Mutating a minibinder against an eel cathepsin propeptide inhibitor domain-containing protein

The target was a cathepsin propeptide inhibitor domain-containing protein from Anguilliformes.

Target sequence: MTAMAKNLEKKPEIYDNNDGNVDKDWKDWKTKHGKSYNTPEEEEKRKNAWLETRVRVTEHNKKYLDGKETYSQAANQFADLLPGEGPPTGLIMPK

Starting minibinder sequence: GSEKRVILKLGDAVIEFDKEEGIVTIEPGPESGAPFNPEMRAPKDSGDREKFKKALRKMVEAFLKEYKKYSPEEYDVDEVVDELMDKIYQ

The two are predicted to dock like this:
């Protein structure tokens, strides 16, 4: 019997994009991060990117729970970034 | 909760350390997005610090690879890791 690590206190994010909660989760996520989009077509692209981020985070965190990765990940306000897109900060470069 | 402390800045991304919980988190800033925040636990036992340093290096390197997609700033992974170890274990 293996004792679980102290990580049980803060469970890593594990998502299931097929559990029937995606639309509710998307609405909640947009509200939490103040997201709005100009067109339904843009929103669909952003939602798909967000779904992909959830897959990436979940796959990484499953490896973390299985002891195959040493750190966990949490999705954040940039979870809807399109592939190859920088956030606006890519245009606001000079520090 | 316990109090998190910023221990290093990488552009507008920050690395925070919660000394009470022993948690290190990398948080992208509003201008340097990556879609997720890496997080790991720093051991209190000195016997585990070299293993932790290697794991920390892996996390920092993975983050900087993702971060470079959004920021032109360059960082030396080993210098970042050394500074983090100093700040975490002072």
């Amino acid at each position: 019997m293996t004792a679980m690590a102290k990580n049980l206190e803060k469970k890593p994010e594990i998502y299931d994009n097929n559990d029937g909660n995606v639309d509710k989760d998307w609405k909640d996520w947009k509200t939490k991060h103040g997201k709005s989009y100009n067109t339904p077509e843009e929103e669909e692209k952003r939602k798909n990117a967000w779904l992909e981020t959830r897959v990436r985070v979940t796959e990484h965190n499953k490896k973390y729970l299985d002891g195959k990765e040493t750190y966990s990940q949490a999705a954040n306000q940039f979870a809807d970034l399109l592939p190859g897109e920088g956030p606006p900060t890519g245009l606001i470069m000079p520090k | 909760g316990s109090e998190k402390r910023v221990i290093l800045k990488l552009g507008d991304a920050v690395i925070e350390f919660d000394k009470e919980e022993g948690i290190v988190t990398i948080e992208p800033g509003p201008e340097s997005g990556a879609p997720f925040n890496p997080e790991m636990r720093a051991p209190k036992d000195s016997g585990d610090r070299e293993k932790f340093k290697k794991a920390l290096r892996k996390m920092v390197e993975a983050f900087l690879k993702e971060y470079k997609k959004y920021s032109p700033e360059e960082y030396d992974v080993d210098e970042v890791v050394d500074e983090l170890m100093d700040k975490i274990y002072q």

All structures and binding changes described here were predicted by a computational model, not observed in experiments.

The first design carried P35L and F36T. The binder's loop residue Pro35 had rested on target Thr53 and shared a backbone hydrogen bond with target Asn76, while Phe36, in the binder's fourth strand, lay against target Gln73. The design scored below the starting sequence, which remained the working design. No reliable binding pose emerged, so contacts could not explain the loss.

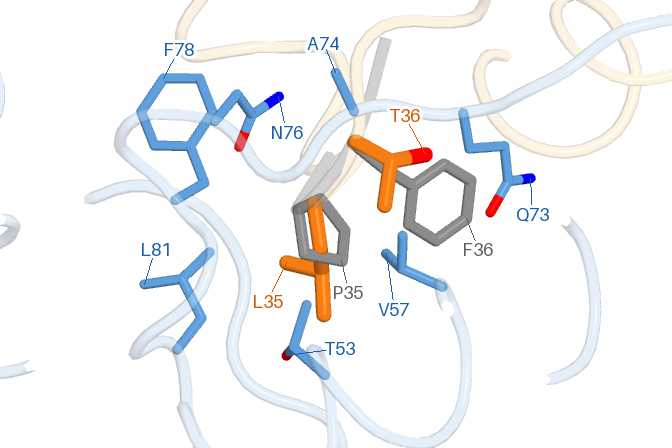
P35L and F36T, with old side chains in gray, new ones in orange, and target residues including Thr53, Gln73 and Asn76 in blue. Dashes in these pictures mark polar contacts in a single prediction; only those that persist from model to model count as bonds in the text.

E31R, M40N and E66A came next. In the binder, loop residue Glu31 had grazed target Pro87 and Thr89, strand residue Met40 had leaned on target Tyr71, and Glu66 in the first helix had formed a salt bridge with target Arg56. The calculation disfavored the set. Its pose was uncertain, though giving up both a nonpolar contact and a charge pair was a plausible cost.

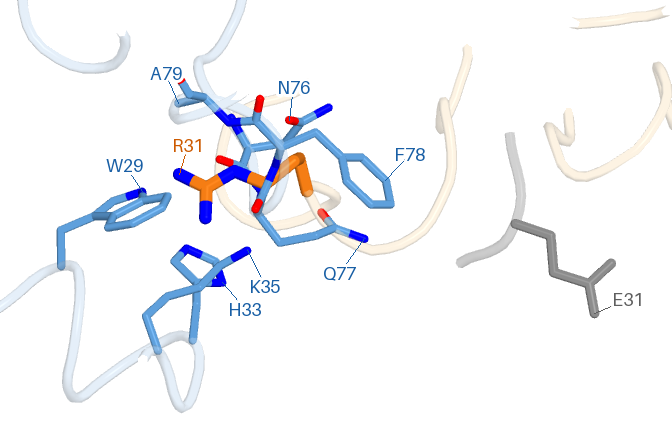
E31R laid onto the earlier design's pose, with target residues including Asn76, Gln77 and Phe78.

P28L and P38S replaced two binder prolines, one in a loop against target Phe78 and one in the fourth strand against target Tyr71. The pair was expected to hurt. The model could not place this binder reliably. Proline rings stack well on aromatic side chains, and losing either pairing may have mattered.

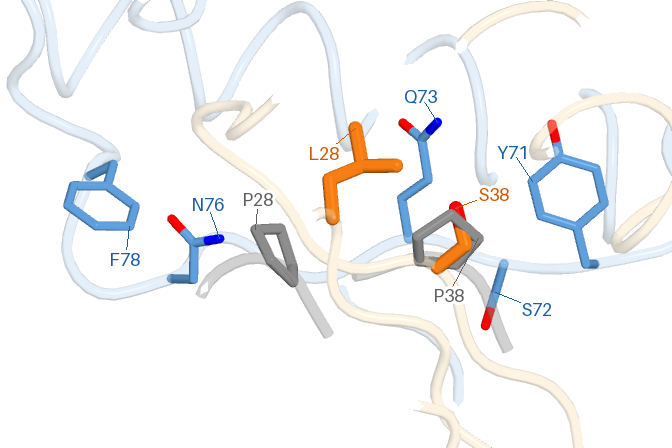
P28L and P38S, with target residues including Tyr71 and Phe78.

Another design combined E31Q, at the edge of the interface, with N37L. The binder's strand residue Asn37 had paired its backbone with target Ala74 and hydrogen-bonded to target Asn76. This was expected to be a weaker binder. No dependable pose was found, but leucine's inability to make side-chain hydrogen bonds offered one possible reason.

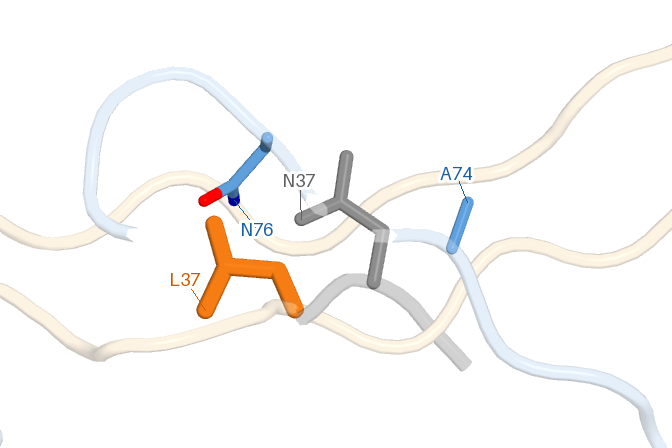
N37L, with target Ala74 and Asn76.

A55R, K58R and M59E altered the binder's first helix, where the old residues had respectively sat against target Thr70, brushed target Lys68 and packed against target Tyr71. The design scored far below the working design. Its placement was unresolved. Putting charges at two nonpolar packing positions was probably more disruptive than exchanging lysine for arginine.

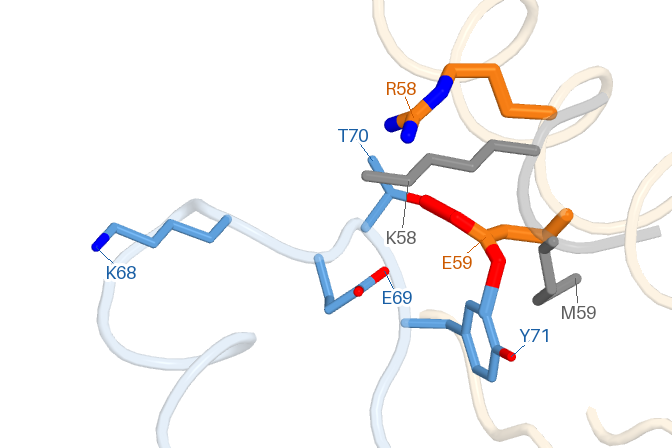
M59E and K58R, with target Lys68, Glu69, Thr70 and Tyr71.

S32G and F36A shortened the binder's Ser32, a loop residue in light contact with target Pro87, and its Phe36, which lay on target Gln73. The mutations were predicted to be harmless but brought no gain and were not kept. The pose shifted: binder Ala36 still met target Gln73, while binder Ile23 and Asn37 gained packing on target Lys10 and Asn76, respectively. The aromatic ring appeared dispensable.

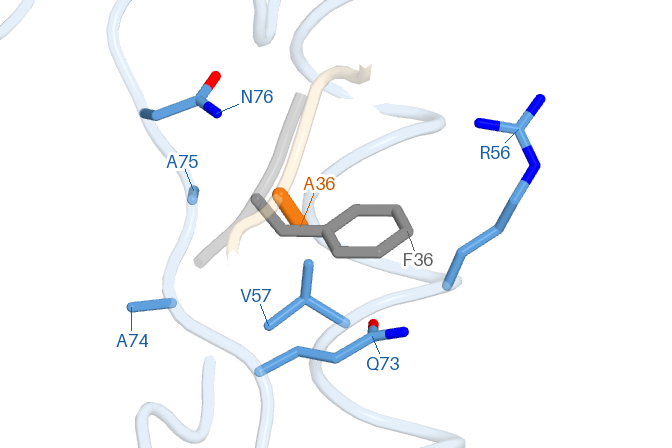
F36A, with target residues including Val57 and Gln73.

E39K and Y70P were tried together. The binder's strand residue Glu39 had packed and formed a salt bridge with target Lys10, besides pairing its backbone with target Ser72. The binder's helix residue Tyr70 had rested on target Pro87. The calculation favored this design, and it became the working design. Binder Lys39 kept only the backbone bond, and binder Pro70 had no steady contact, so the contacts did not explain the gain.

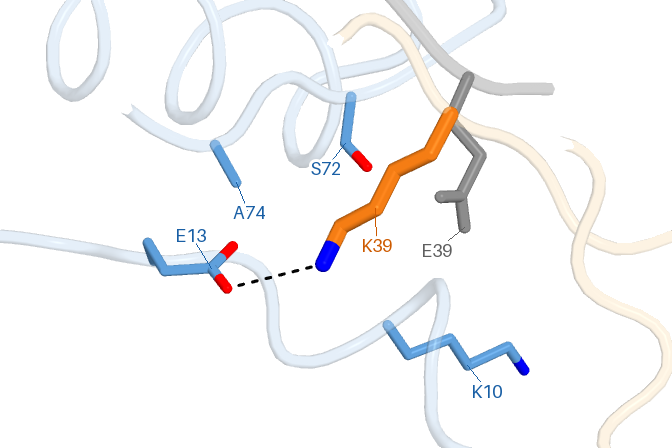
E39K, with target Lys10, Glu13, Ser72 and Ala74.

E31Q, F36V and K58L followed. In the working design, binder Phe36 touched target Val57 and Gln73 and made a backbone hydrogen bond to target Asn76, while binder Glu31 and Lys58 only skimmed target Pro87 and Thr70, respectively. The mutations were predicted to be helpful, and all three were carried forward. Binder Val36 retained just the packing on target Gln73, the two light contacts persisted, and binder Lys39 gained a salt bridge with target Glu9. Valine's preference for strands may have contributed, though its effect was not isolated.

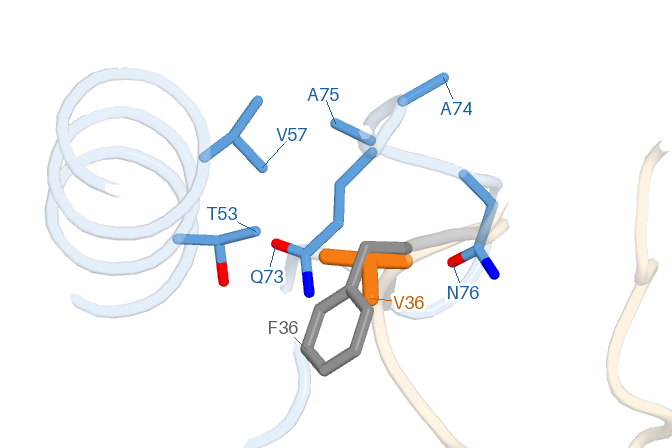
F36V, with target residues including Val57, Gln73 and Asn76.

G29A and A34R changed the binder loop, where Gly29 had lightly touched target Phe78 and the Ala34 backbone had hydrogen-bonded to target Asn76. The calculation strongly disfavored the pair. Binder Arg34 kept that bond, and binder Ala29 had no steady contact. So small a change in contacts hardly explained the drop, but the loop may have needed a backbone shape that favors glycine.

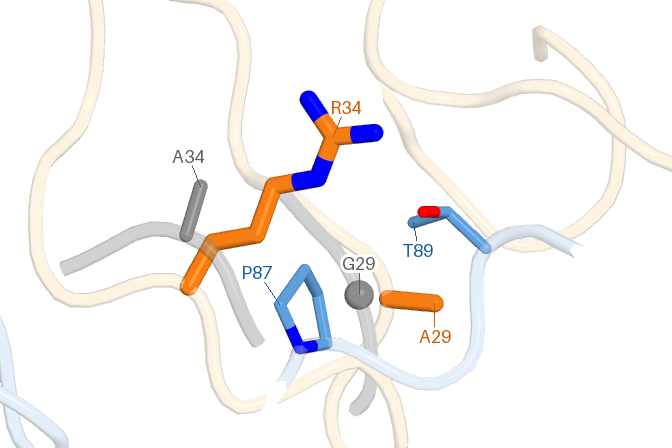
A34R and G29A, with target Pro87 and Thr89.

L8F and V36L enlarged the binder's Leu8, a first-strand residue without steady target contact, and its Val36, which sat on target Gln73. The result was expected to be a much weaker binder. Yet binder Leu36 additionally reached target Val57, and binder Glu66 gained a salt bridge with target Arg56. The contacts did not account for the outcome. Binder Phe8, still off the interface, may have strained the binder's own fold.

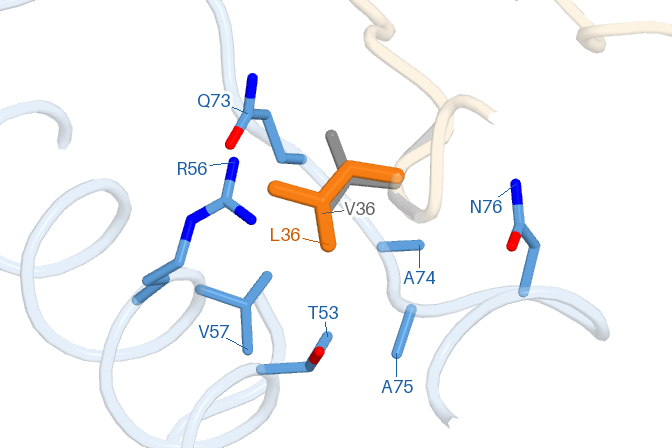
V36L, with target residues including Arg56, Val57 and Gln73.

The next design carried V36F, N37D and A55L. Binder Val36 had contacted target Gln73, binder Asn37 had bonded to target Ala74 and Asn76, and binder Ala55 had sat against target Thr70. It scored far below the working design. All three positions kept their contacts, but binder Lys39 lost its salt bridge with target Glu9, and binder Arg41 lost its packing on target Asn7. Extra bulk at binder position 55 may have disturbed that end of the strand.

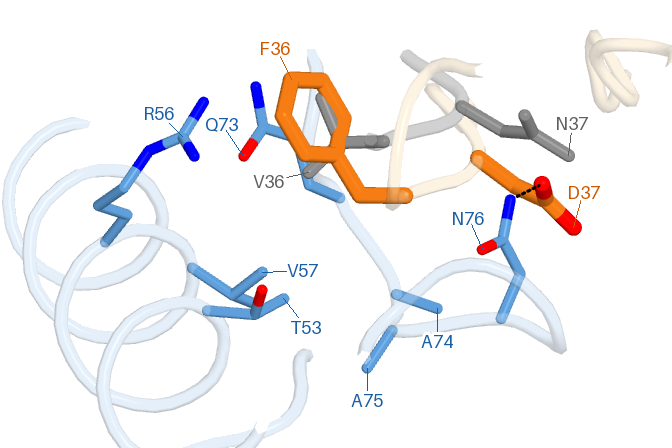
V36F and N37D, with target residues including Gln73, Ala74 and Asn76.

V36A, N37P and M59L changed the same two binder strand residues, facing target Gln73, Ala74 and Asn76, along with the helix methionine lying on target Tyr71. The set was expected to hurt badly, and the model settled on no clear pose. Proline lacks a backbone amide hydrogen, so binder Pro37 may have broken the strand pairing with target Ala74.

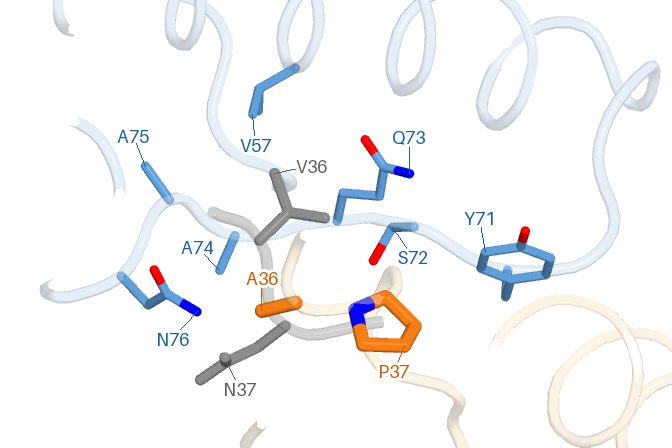
V36A and N37P laid onto the earlier design's pose, with target residues including Gln73, Ala74 and Asn76.

N37D was then paired with A55K, changing the binder residues facing target Ala74, Asn76 and Thr70. The pair was predicted to be very harmful. Local contacts survived, but the pose moved, binder Glu21 met target Lys10, and the contacts with target Glu9 and Asn7 disappeared, as they had in the design carrying A55L. Crowding at binder position 55 again seemed possible, although these two designs could not separate it from N37D.

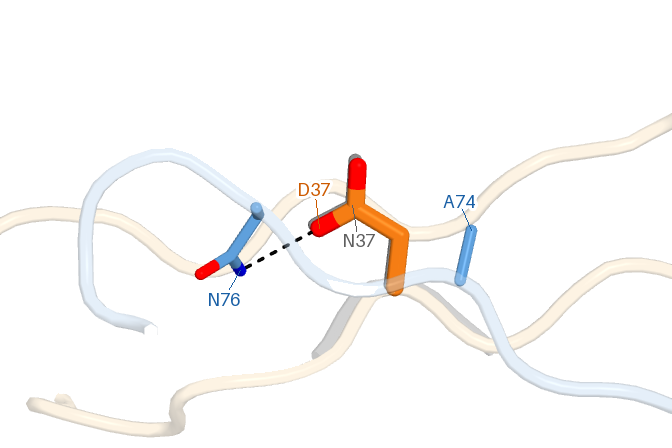
N37D, with target Ala74 and Asn76.

E21D, N37T and M59L came next. In the working design, binder Glu21 made no lasting contact, binder Asn37 bonded to target Ala74 and Asn76, and binder Met59 rested on target Tyr71. The calculation disfavored the combination. Binder Thr37 kept both hydrogen bonds but stopped packing on target Asn76, and binder Leu59 stayed on target Tyr71. Binder Asp21 grazed target Lys10 and binder Val36 reached target Val57, but binder Lys39 lost its contacts with target Glu9, Ser72 and Ala74, suggesting a less well seated strand.

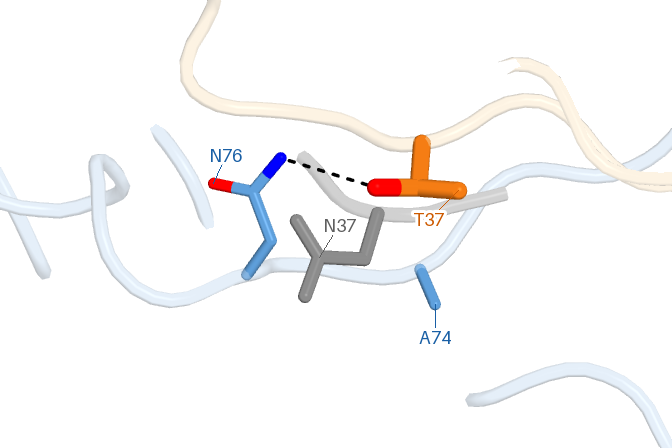
N37T, with target Ala74 and Asn76.

G29L, M59I and A62G replaced binder Gly29, which brushed target Phe78, and binder Met59 and Ala62, which touched target Tyr71 firmly and lightly, respectively. This design scored far below the working design and could not be placed reliably. Losing the loop glycine may have mattered again, and both helix mutations introduced residues less suited to a helix.

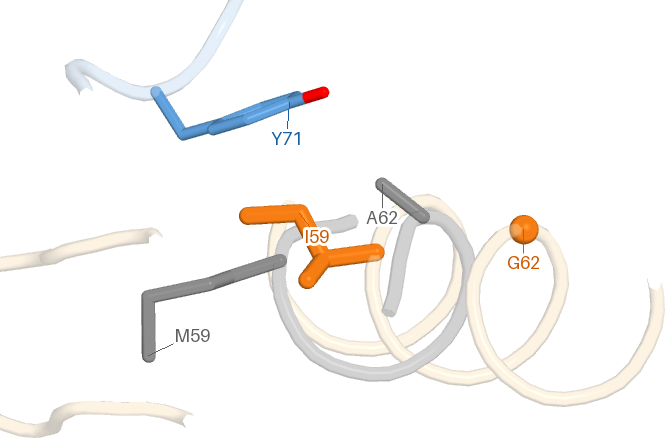
M59I and A62G, with target Tyr71.

V36A and R41T trimmed two binder strand residues that had lain against target Gln73 and Asn7, respectively. The result was expected to be a weaker binder. Binder Ala36 still met target Gln73, whereas binder Thr41 only skimmed target Leu8 and Glu9. The lost contact with target Asn7 or alanine's lower preference for strands could have been responsible.

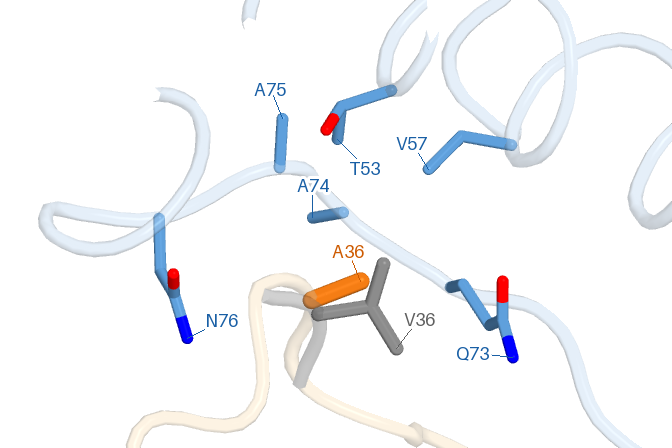
V36A, with target residues including Val57, Gln73 and Asn76.

A34L, N37D and P70Y were combined next. Binder Ala34 and Asn37 had both hydrogen-bonded to target Asn76, the latter also pairing with target Ala74, while binder Pro70 had no regular partner. The calculation favored the set, and it became the working design. Binder Leu34 and Asp37 preserved the old contacts, the restored binder Tyr70 grazed target Gly84, and binder Lys39 lost its salt bridge with target Glu9. Contacts did not explain the gain, though removing a proline may have steadied the helix in this background. Aspartate's acceptance here cast more suspicion on binder position 55 in the earlier N37D designs.

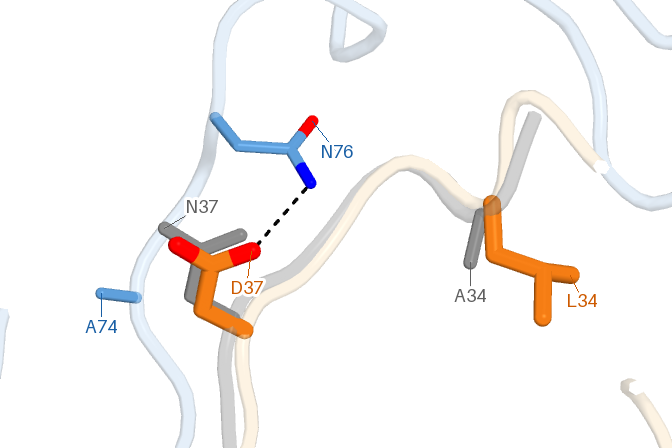
N37D and A34L, with target Ala74 and Asn76.

A55L, L58I and M59Y revisited the binder helix, where Ala55 sat against target Thr70, Leu58 skimmed the same residue, and Met59 leaned on target Tyr71. The mutations were predicted to be very harmful. No trustworthy pose emerged, but the larger side chains at binder positions 55 and 59 may have overfilled this part of the interface.

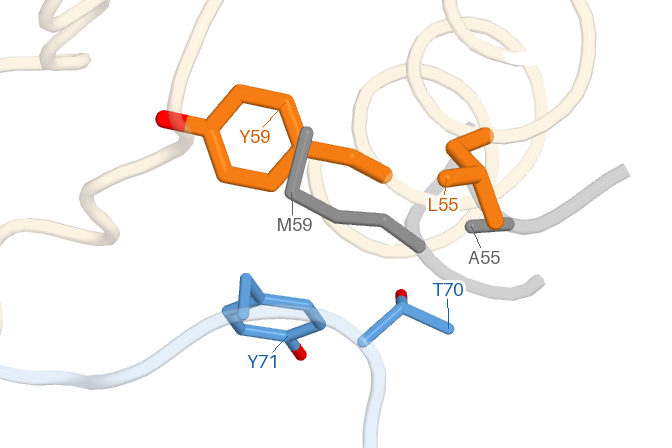
M59Y and A55L, with target Thr70 and Tyr71.

The best design overall was the one produced by A34L, N37D and P70Y. It differed from the starting sequence by E31Q, A34L, F36V, N37D, E39K and K58L and was expected to be a much stronger binder, with a confidently predicted interface.

Final minibinder sequence: GSEKRVILKLGDAVIEFDKEEGIVTIEPGPQSGLPVDPKMRAPKDSGDREKFKKALRLMVEAFLKEYKKYSPEEYDVDEVVDELMDKIYQ

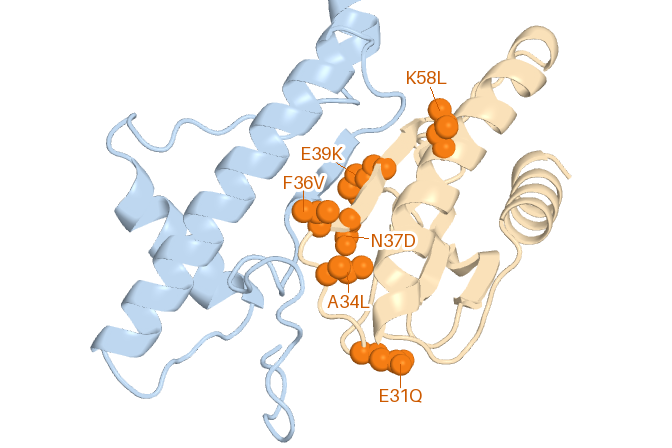
The whole final complex, with the target in pale blue, the binder in pale orange, and side chains that differ from the start as orange spheres.

The predictions favored a binder that paired its backbone with the target's, joining binder Pro35, Asp37 and Lys39 to target Asn76, Ala74 and Ser72, respectively. The favored designs had asparagine or aspartate at binder position 37 to hydrogen-bond with target Asn76, and lysine at binder position 39. Valine at binder position 36 was enough to cover target Gln73. Nonpolar packing completed the interface, with binder Pro38, Met40 and Met59 around target Tyr71, the small binder Ala55 against target Thr70, and binder Pro30 and Pro35 on target Phe78.

The calculation disfavored every design that enlarged binder Ala55, replaced binder Gly29, Met40 or Met59, removed the contacting prolines, or put leucine, proline or threonine at binder position 37. Because mutations always came in groups, these preferences were inferred from combinations rather than established for single residues.